# Shaping a minibinder for a bacterial glycosyltransferase

The target is a Flavobacteriaceae glycosyltransferase involved in cell wall biosynthesis, or possibly one domain of it. The binding site spans helical surfaces, neighbouring strands and a short loop, offering both side chains to pack against and backbone groups for hydrogen bonding.

Target sequence: MPQQKVLFIIPVYNEAKRIAVGAYQQAFVFYKNIDFVFINDASTDKTQEIIEGLANVYPNVFCIKNNINKGKAESIRKGVLEFLSDTYIYVGYLDADLATPFKEMVRLLNYATENPHKKIVMGARIKLIGNKVNRSLSRHYFGRIFATIVSQIVLKTPVYDTQCGAKILEVDLAKKLFKDPFYTKWLFDVELLLRFQKKDIQFANKIVEIPLNVWEEKGNSKIKAYDFFLIPFQIIKLYVNYQR

Starting design, a 68-residue minibinder: GEINFGPPDPRARALREELYNVVVEMGPDSPKDEIAEKLREVAKKYGVKDFDKYIPFYFALIEVLKEQ

A model of the two together, with the target as the first chain:
Amino acid sequence: MPQQKVLFIIPVYNEAKRIAVGAYQQAFVFYKNIDFVFINDASTDKTQEIIEGLANVYPNVFCIKNNINKGKAESIRKGVLEFLSDTYIYVGYLDADLATPFKEMVRLLNYATENPHKKIVMGARIKLIGNKVNRSLSRHYFGRIFATIVSQIVLKTPVYDTQCGAKILEVDLAKKLFKDPFYTKWLFDVELLLRFQKKDIQFANKIVEIPLNVWEEKGNSKIKAYDFFLIPFQIIKLYVNYQR
Amino acid sequence: GEINFGPPDPRARALREELYNVVVEMGPDSPKDEIAEKLREVAKKYGVKDFDKYIPFYFALIEVLKEQ
């Protein structure tokens, strides 16, 4: 069987001082079957210089940049629309700060390859005995309230952690789910699930949520105070636009 | 011409793979001057201008390969 490639999309914004270059370089050499694309969301620091240096040296590394800041959701969407091709079978996205290490992303990928009827494999930030998931108490508490509201009212399907930034999608489904612009800046992960639900009434049988073995909060939220107060309105927006 | 780091261009991909393979095949024990000269030969083959600014990044790759 020919070896098929996987695409990882890494949105970046003002990460020059925080990007763990060594960890990225080790992954680029080790995971030769994975193409990595950085989407630079109009950074104002030296992020572009750093990711261009990586893309120049590592043949499986690429970068694209936005002309203006469009947010994480539209950056990932750009990566999907511009980079997916017939050579890929899976696409994934993860946060640039590596709160989800590459080893965990590959563990999700391996699950997908072993269980091809699961079209979305998503991580969940669950603290379990014997794992290394570290979240601040406040982020955990508010995340649980948010996830409860979303899973019960909006999705009407049990999902523990819709907002985990580590997901693997089968490529043909990803092309469909990312086709249209997202309605929200911060809740696009929920929109992906809503879009899948709309297209396939058996969608819940084709999704799996996997507790991460390792996850480390990096303390670098990009949500401004003003945007935080918009989240309830974004939830209403999802309910209105995705009802049916 | 210029190196495109965006969506796959077959010529740009071939260039970067050949440059990477120079470093991998020569290995960390090769003199840096010899590695640099071979990299320049490949860059010249592809018509790349102002390549020398990238050579330090390829020396950094040697250190990553030693850690693998």
């Amino acid at each position: 069987m020919p070896q098929q490639k996987v695409l990882f999309i890494i949105p970046v914004y003002n990460e020059a001082k925080r990007i763990a270059v060594g960890a990225y370089q080790q992954a680029f050499v080790f995971y030769k079957n994975i193409d990595f694309v950085f989407i630079n969301d109009a950074s104002t620091d030296k992020t572009q210089e750093i990711i261009e240096g990586l893309a120049n040296v590592y043949p499986n590394v690429f970068c694209i940049k936005n002309n203006i800041n469009k947010g994480k959701a539209e950056s990932i969407r750009k990566g999907v629309l511009e980079f997916l091709s017939d050579t890929y079978i899976y696409v994934g996205y993860l946060d640039a700060d590596l709160a989800t290490p590459f080893k965990e992303m590959v563990r999700l990928l391996n699950y997908a390859t072993e269980n091809p009827h699961k079209k979305i494999v998503m991580g969940a930030r669950i603290k379990l005995i014997g794992n290394k998931v570290n979240r601040s108490l406040s982020r955990h508490y508010f995340g649980r309230i948010f996830a409860t509201i979303v899973s019960q009212i909006v999705l009407k399907t049990p999902v523990y952690d819709t907002q985990c930034g580590a997901k693997i999608l089968e490529v043909d489904l990803a092309k469909k789910l990312f086709k249209d612009p997202f309605y929200t800046k911060w809740l696009f992960d929920v929109e992906l699930l809503l879009r899948f639900q709309k297209k396939d009434i058996q969608f819940a049988n084709k999704i799996v949520e996997i507790p991460l073995n390792v996850w480390e909060e990096k303390g670098n939220s990009k949500i401004k105070a003003y945007d935080f107060f918009l989240i309830p309105f974004q939830i209403i927006k999802l309910y209105v636009n995705y009802q049916r | 011409g210029e190196i495109n780091f965006g969506p796959p261009d077959p010529r740009a991909r071939a260039l970067r793979e050949e440059l990477y393979n120079v470093v991998v095949e020569m290995g960390p024990d090769s003199p840096k001057d010899e590695i640099a000269e071979k990299l320049r030969e490949v860059a010249k083959k592809y018509g790349v201008k102002d390549f020398d600014k990238y050579i330090p990044f390829y020396f950094a790759l040697i250190e990553v390969l030693k850690e693998q």

All structures and binding changes here are computational predictions, not experimental observations. Each candidate is made from, and compared with, the best design so far, called the incumbent.

## 1. L65A

Does L65A strengthen or weaken the complex? It is predicted to weaken it, so the starting design stays. L65, on the binder's third helix, only grazes target V29, yet with alanine there is no reliable bound arrangement. So light a contact hardly explains the loss; leucine may also support the binder's own structure.

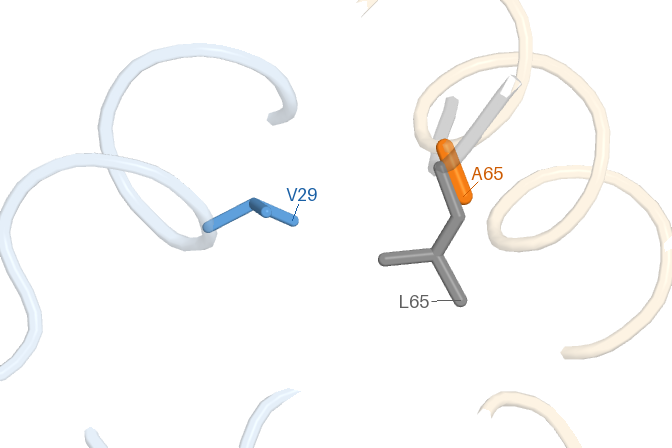
L65A beside target V29, with the old side chain gray, the new one orange and the target blue. Throughout, dashed lines are the polar contacts of just the one model drawn; the text goes by what most predictions agree on, which may be fewer bonds.

## 2. G6Y

How does G6Y look for binding? Unremarkable, with predicted binding about the same, and glycine stays. In a binder loop, G6 brushes target F62, C63, I64 and F83, whereas tyrosine only skims target E52. Binder F5 loses its backbone hydrogen bond to target C63 and some nearby packing goes too, without an evident net cost.

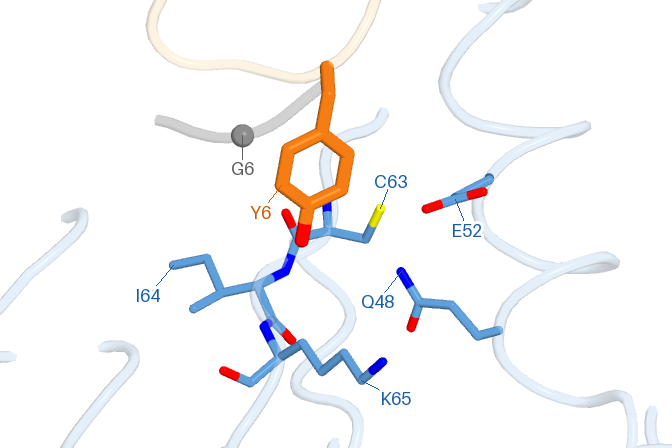
G6Y with target Q48, E52, C63, I64 and K65, the old binder overlaid on the new pose.

## 3. Y58I

Consider Y58I. Does it raise, lower or preserve binding? It lowers predicted binding sharply and is dropped. Binder Y58, on the third helix, lies against target V57 and hydrogen-bonds to the backbone of target N56. Isoleucine has neither the reach nor the hydroxyl for that double role, which may be why no convincing complex emerges.

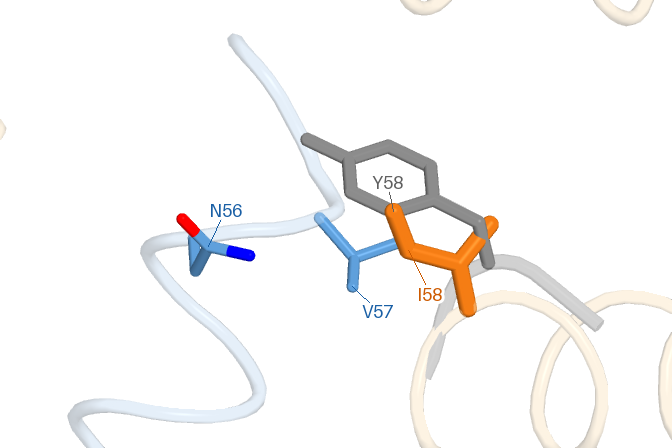
Y58I overlaid on the earlier design's pose, beside target N56 and V57.

## 4. F57E

Should F57E go into the next round? Yes; it boosts modelled binding and gives a new incumbent. On the third helix, glutamate rests against target G53 and V57 just as phenylalanine does. Elsewhere, binder V64 gains a backbone hydrogen bond to target Q26, while binder P8 leaves target F83. The unchanged local contacts do not explain the gain, though a charged side chain may suit a partly water-exposed spot.

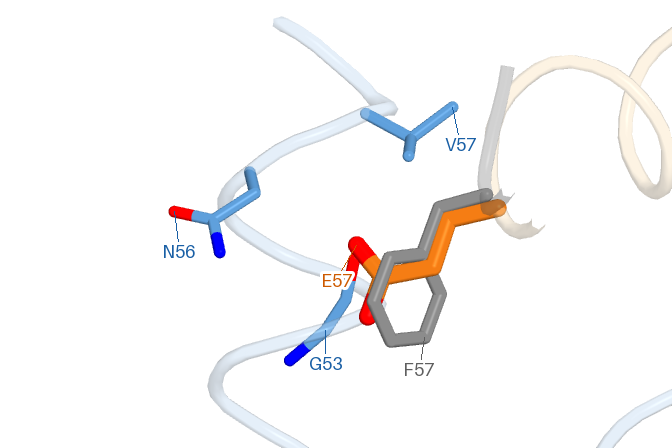
F57E beside target G53, N56 and V57.

## 5. Q68H

Does Q68H make the binder stick better? No, predicted binding gets worse, and glutamine stays. At the binder's tail, Q68 hydrogen-bonds to target Q26 and leans on target V29. Histidine only brushes target Q26 and F30, and binder V64 loses its backbone bond to Q26. The rigid ring probably cannot follow the path of glutamine's flexible side chain.

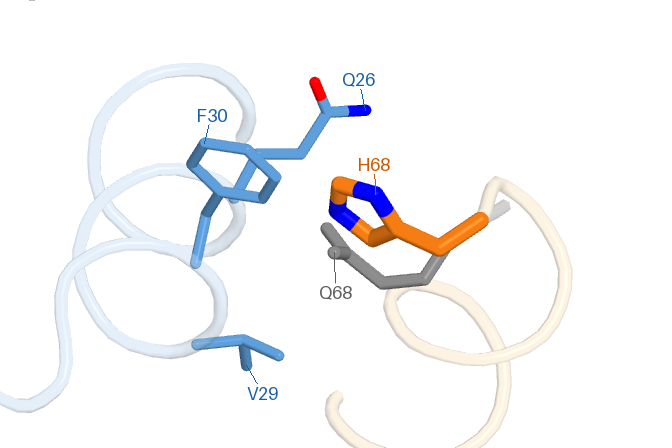
Q68H near target Q26, V29 and F30.

## 6. I3Y, F5I and V64D

Is the effect of I3Y, F5I and V64D on affinity positive, negative or null? Strongly negative in the prediction, so none is kept.

In the incumbent's opening loop, I3 grazes target E52 and F5 covers target A55 and N56. On its third helix, V64 nestles against target Q25, Q26 and V29. The candidate has no dependable docking arrangement. Losing the F5 ring or pushing a charge into valine's packing site could be responsible, but the effects cannot be separated.

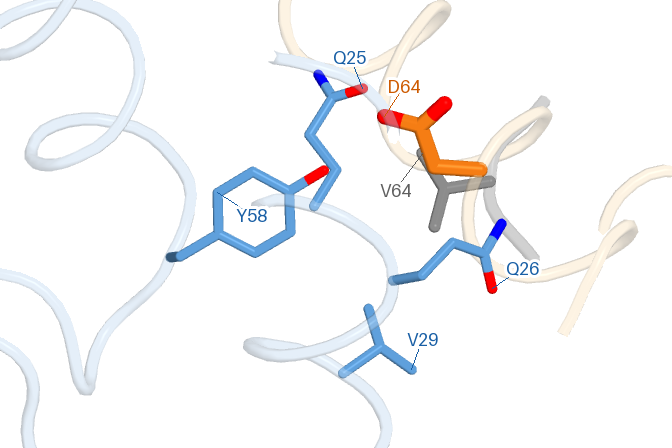
V64D overlaid on the earlier design's pose, with target Q25, Q26, V29 and Y58.

## 7. R13K, R16K and Y54F

Do R13K, R16K and Y54F strengthen or weaken the complex? They strengthen the modelled complex, and all three enter the incumbent.

On the binder's first helix, R13 sits near the like-charged target K5, while K13 has no consistent partner in this candidate. Where R16 simply lies against target N56, K16 also reaches target P59 and hydrogen-bonds to the backbone of target A55 and V61. On the third helix, F54 touches target N56 more lightly than tyrosine does, and binder E17 slips off target P59. Lysine's ammonium group suits backbone carbonyls, a plausible source of the gain, although no replacement is isolated here.

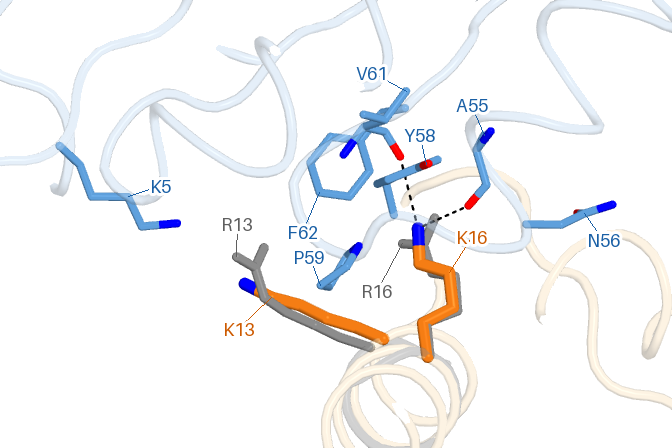
R16K and R13K with target K5, A55, N56, Y58, P59, V61 and F62.

## 8. P7S

How does P7S look for binding? Promising: predicted binding improves, and serine is carried forward. In the binder's opening loop, P7 has no lasting target contact, and S7 merely skims target F62.

The larger changes lie elsewhere. Binder G6 gains a backbone-to-backbone hydrogen bond with target C63, and binder K16 adds packing on target V57 and a bond to the backbone of target Y58. Binder E57 and V64 give up contacts with target V57 and Q26, respectively. Removing proline's ring may free the loop to line up with the target strand.

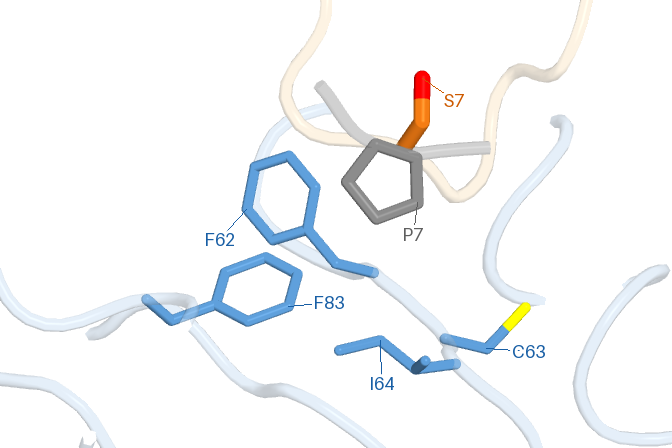
P7S near target F62, C63, I64 and F83.

## 9. P8D, K13R and Y58W

Consider P8D, K13R and Y58W together. Do they raise, lower or preserve binding? They lower computed binding, and the incumbent stands.

Binder D8 keeps proline's contact with target F83. Binder R13, like the incumbent's lysine, lies near target K5, but adds a salt bridge to target D35 and packing on target F62. Binder W58 still meets target V57 but lacks tyrosine's bond to the target N56 backbone. That missing bond may matter; whatever the cause, a new salt bridge does not rescue the combination.

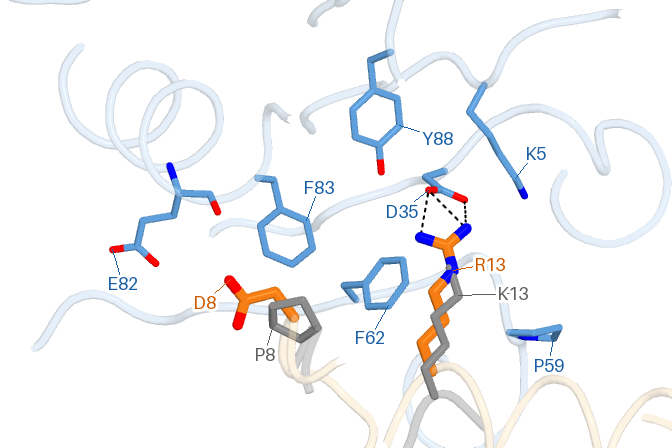
K13R and P8D with target residues including K5, D35, F62 and F83.

## 10. K16V, E57Y and Y58L

Should K16V, E57Y and Y58L go forward? No; they are expected to undermine binding severely. In the incumbent, K16 hydrogen-bonds to the target backbone at A55, Y58 and V61, while binder E57 and Y58 both bond to target N56. The candidate cannot be placed on the target with confidence. Valine and leucine side chains form no hydrogen bonds, so a dismantled polar network is a likely explanation.

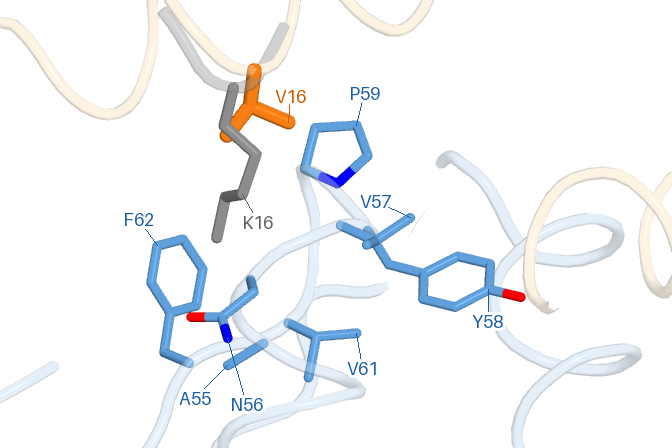
K16V overlaid on the earlier design's pose, with target A55 through P59, V61 and F62.

## 11. K32L, F54Y and E57N

Do K32L, F54Y and E57N help the binder hold on? No, modelled binding worsens, and they are set aside. Binder position 32, on the second helix, has no regular target contact either way, and both rings at 54 rest on target N56. Binder N57 trades glutamate's contacts with target G53 and N56, including the hydrogen bond, for packing on target V57. Binder K16 also loses its hold on target V57 and Y58. The shorter, neutral asparagine is a reasonable suspect, but it is not tested alone.

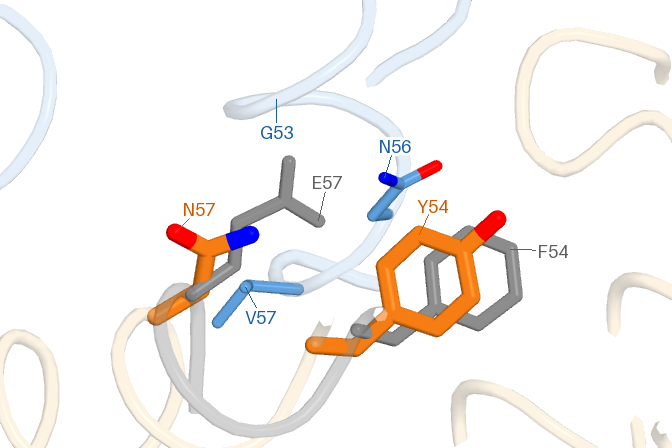
E57N and F54Y beside target G53, N56 and V57.

## 12. L65W

Is the effect of L65W on affinity positive, negative or null? Negative by a large predicted margin, so leucine stays. Binder L65 now sits against target V29, whereas tryptophan finds no stable partner. Binder K16 loses packing on target N56 and V57, and binder E57 on target G53, although binder K13 gains a salt bridge to target D35. The bulky ring seems to disturb how the whole binder sits.

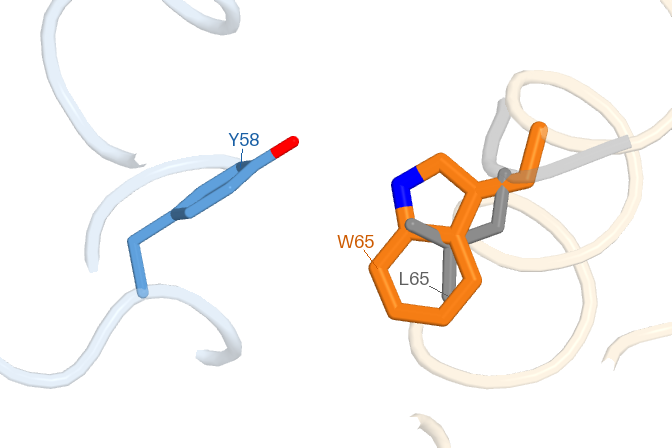
L65W with target Y58, the old binder overlaid on the new pose.

## 13. V64F

Does V64F strengthen or weaken the complex? Neither, to judge by the prediction, and valine is retained. Binder V64 contacts target Q25, and phenylalanine extends to Q26 as well. Binder K13 gains the salt bridge to target D35, but binder E57, L65 and E67 lose contacts with target G53, V29 and Q26, respectively. Gains and losses appear to cancel.

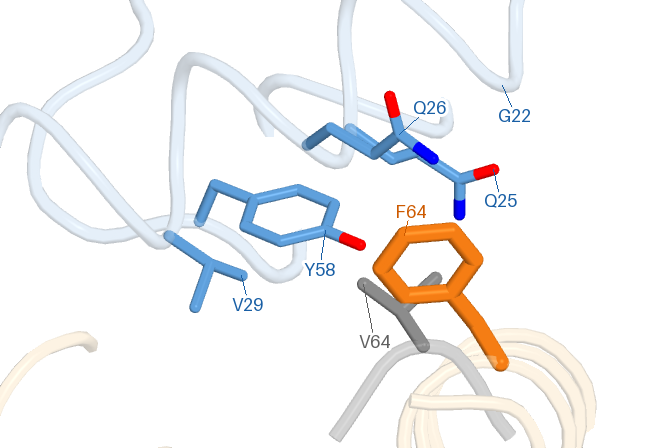
V64F among target G22, Q25, Q26, V29 and Y58.

## 14. Y20I

How does Y20I look for binding? Very poor; predicted binding deteriorates greatly, and tyrosine stays. Both side chains reach from the binder's first helix to target P59, but aromatic faces often stack especially well on proline, which isoleucine cannot imitate. Binder E57 also loses its hydrogen bond and packing with target N56 and meets target V57 instead. Either change may contribute.

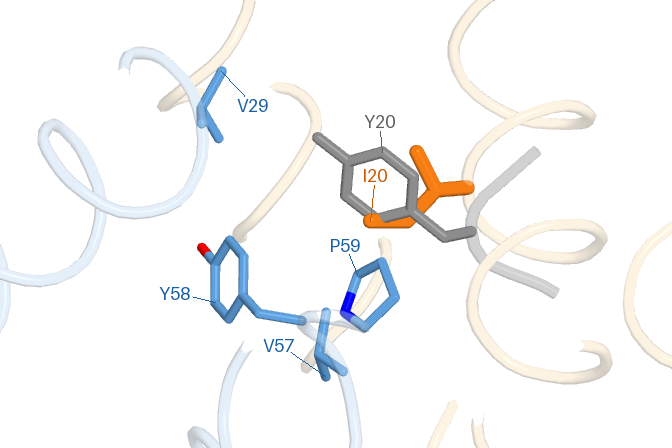
Y20I near target V29, V57, Y58 and P59.

## 15. E57L

Consider E57L. Does it raise, lower or preserve binding? It lowers computed binding steeply, so glutamate remains. Binder E57 touches target G53 and N56 and hydrogen-bonds to the latter. Leucine lies on target G53 and V57, as the original phenylalanine does, with no such bond. Both hydrophobic residues trail glutamate, suggesting that packing alone is not enough here.

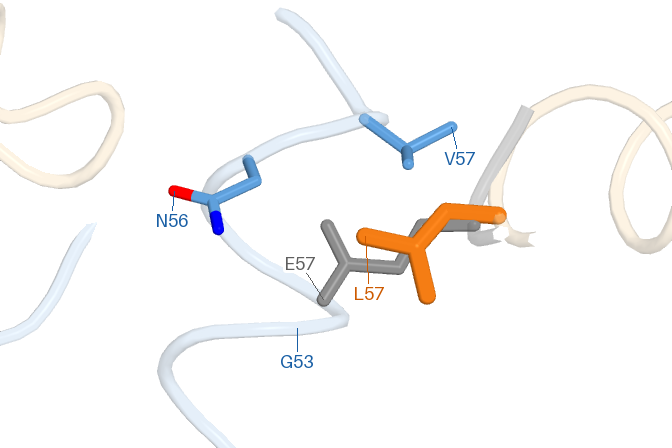
E57L beside target G53, N56 and V57.

## 16. E67L

Should E67L be adopted? It is optional; predicted binding is about the same, and the incumbent keeps glutamate. Near the end of the third helix, E67 hydrogen-bonds to target Q26, which leucine only grazes. Binder Y58 also loses its bond to the target N56 backbone. The contacts do not explain why these losses are tolerated, a caution against crediting tyrosine's value to that bond alone.

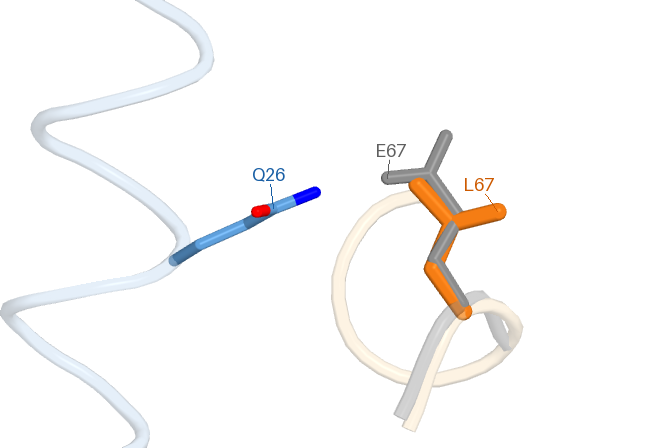
E67L beside target Q26.

## What this target wants

The best design is candidate 8, which carries P7S, R13K, R16K, Y54F and F57E. It has a confidently modelled interface and is predicted to bind far better than the start.

Its sequence: GEINFGSPDPRAKALKEELYNVVVEMGPDSPKDEIAEKLREVAKKYGVKDFDKFIPEYFALIEVLKEQ

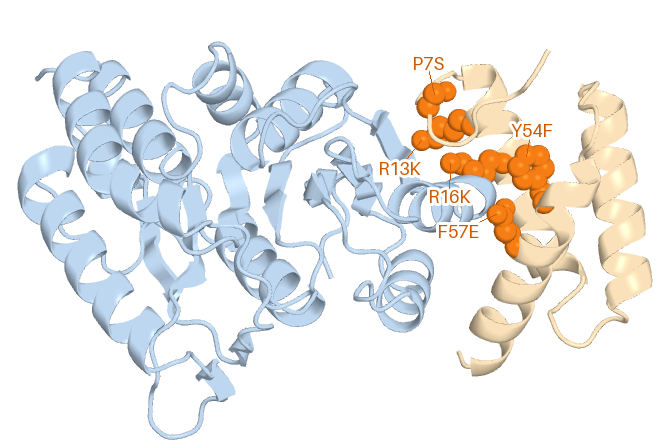
The whole final complex, target pale blue and binder pale orange, with side chains that differ from the start as orange spheres.

The predictions favor a binder that grips the target stretch from G53 to C63 with both hydrogen bonds and packing. The clearest preferences are binder glutamate at 57 and tyrosine at 58, around target N56, and tyrosine at 20 against target P59. Binder K16 bonds to the target backbone, although its benefit appears only together with K13 and F54. Serine is preferred to proline at binder position 7, probably because it lets G6 pair with target C63.

Near target Q26 and V29, the predictions favor a medium-sized leucine at binder position 65 over alanine or tryptophan, and glutamine over histidine at 68. Phenylalanine at 64 and leucine at 67 are tolerated without gain. Above all, they argue against aliphatic replacements for the two tyrosines, a hydrophobic residue at 57 and extra bulk at 65.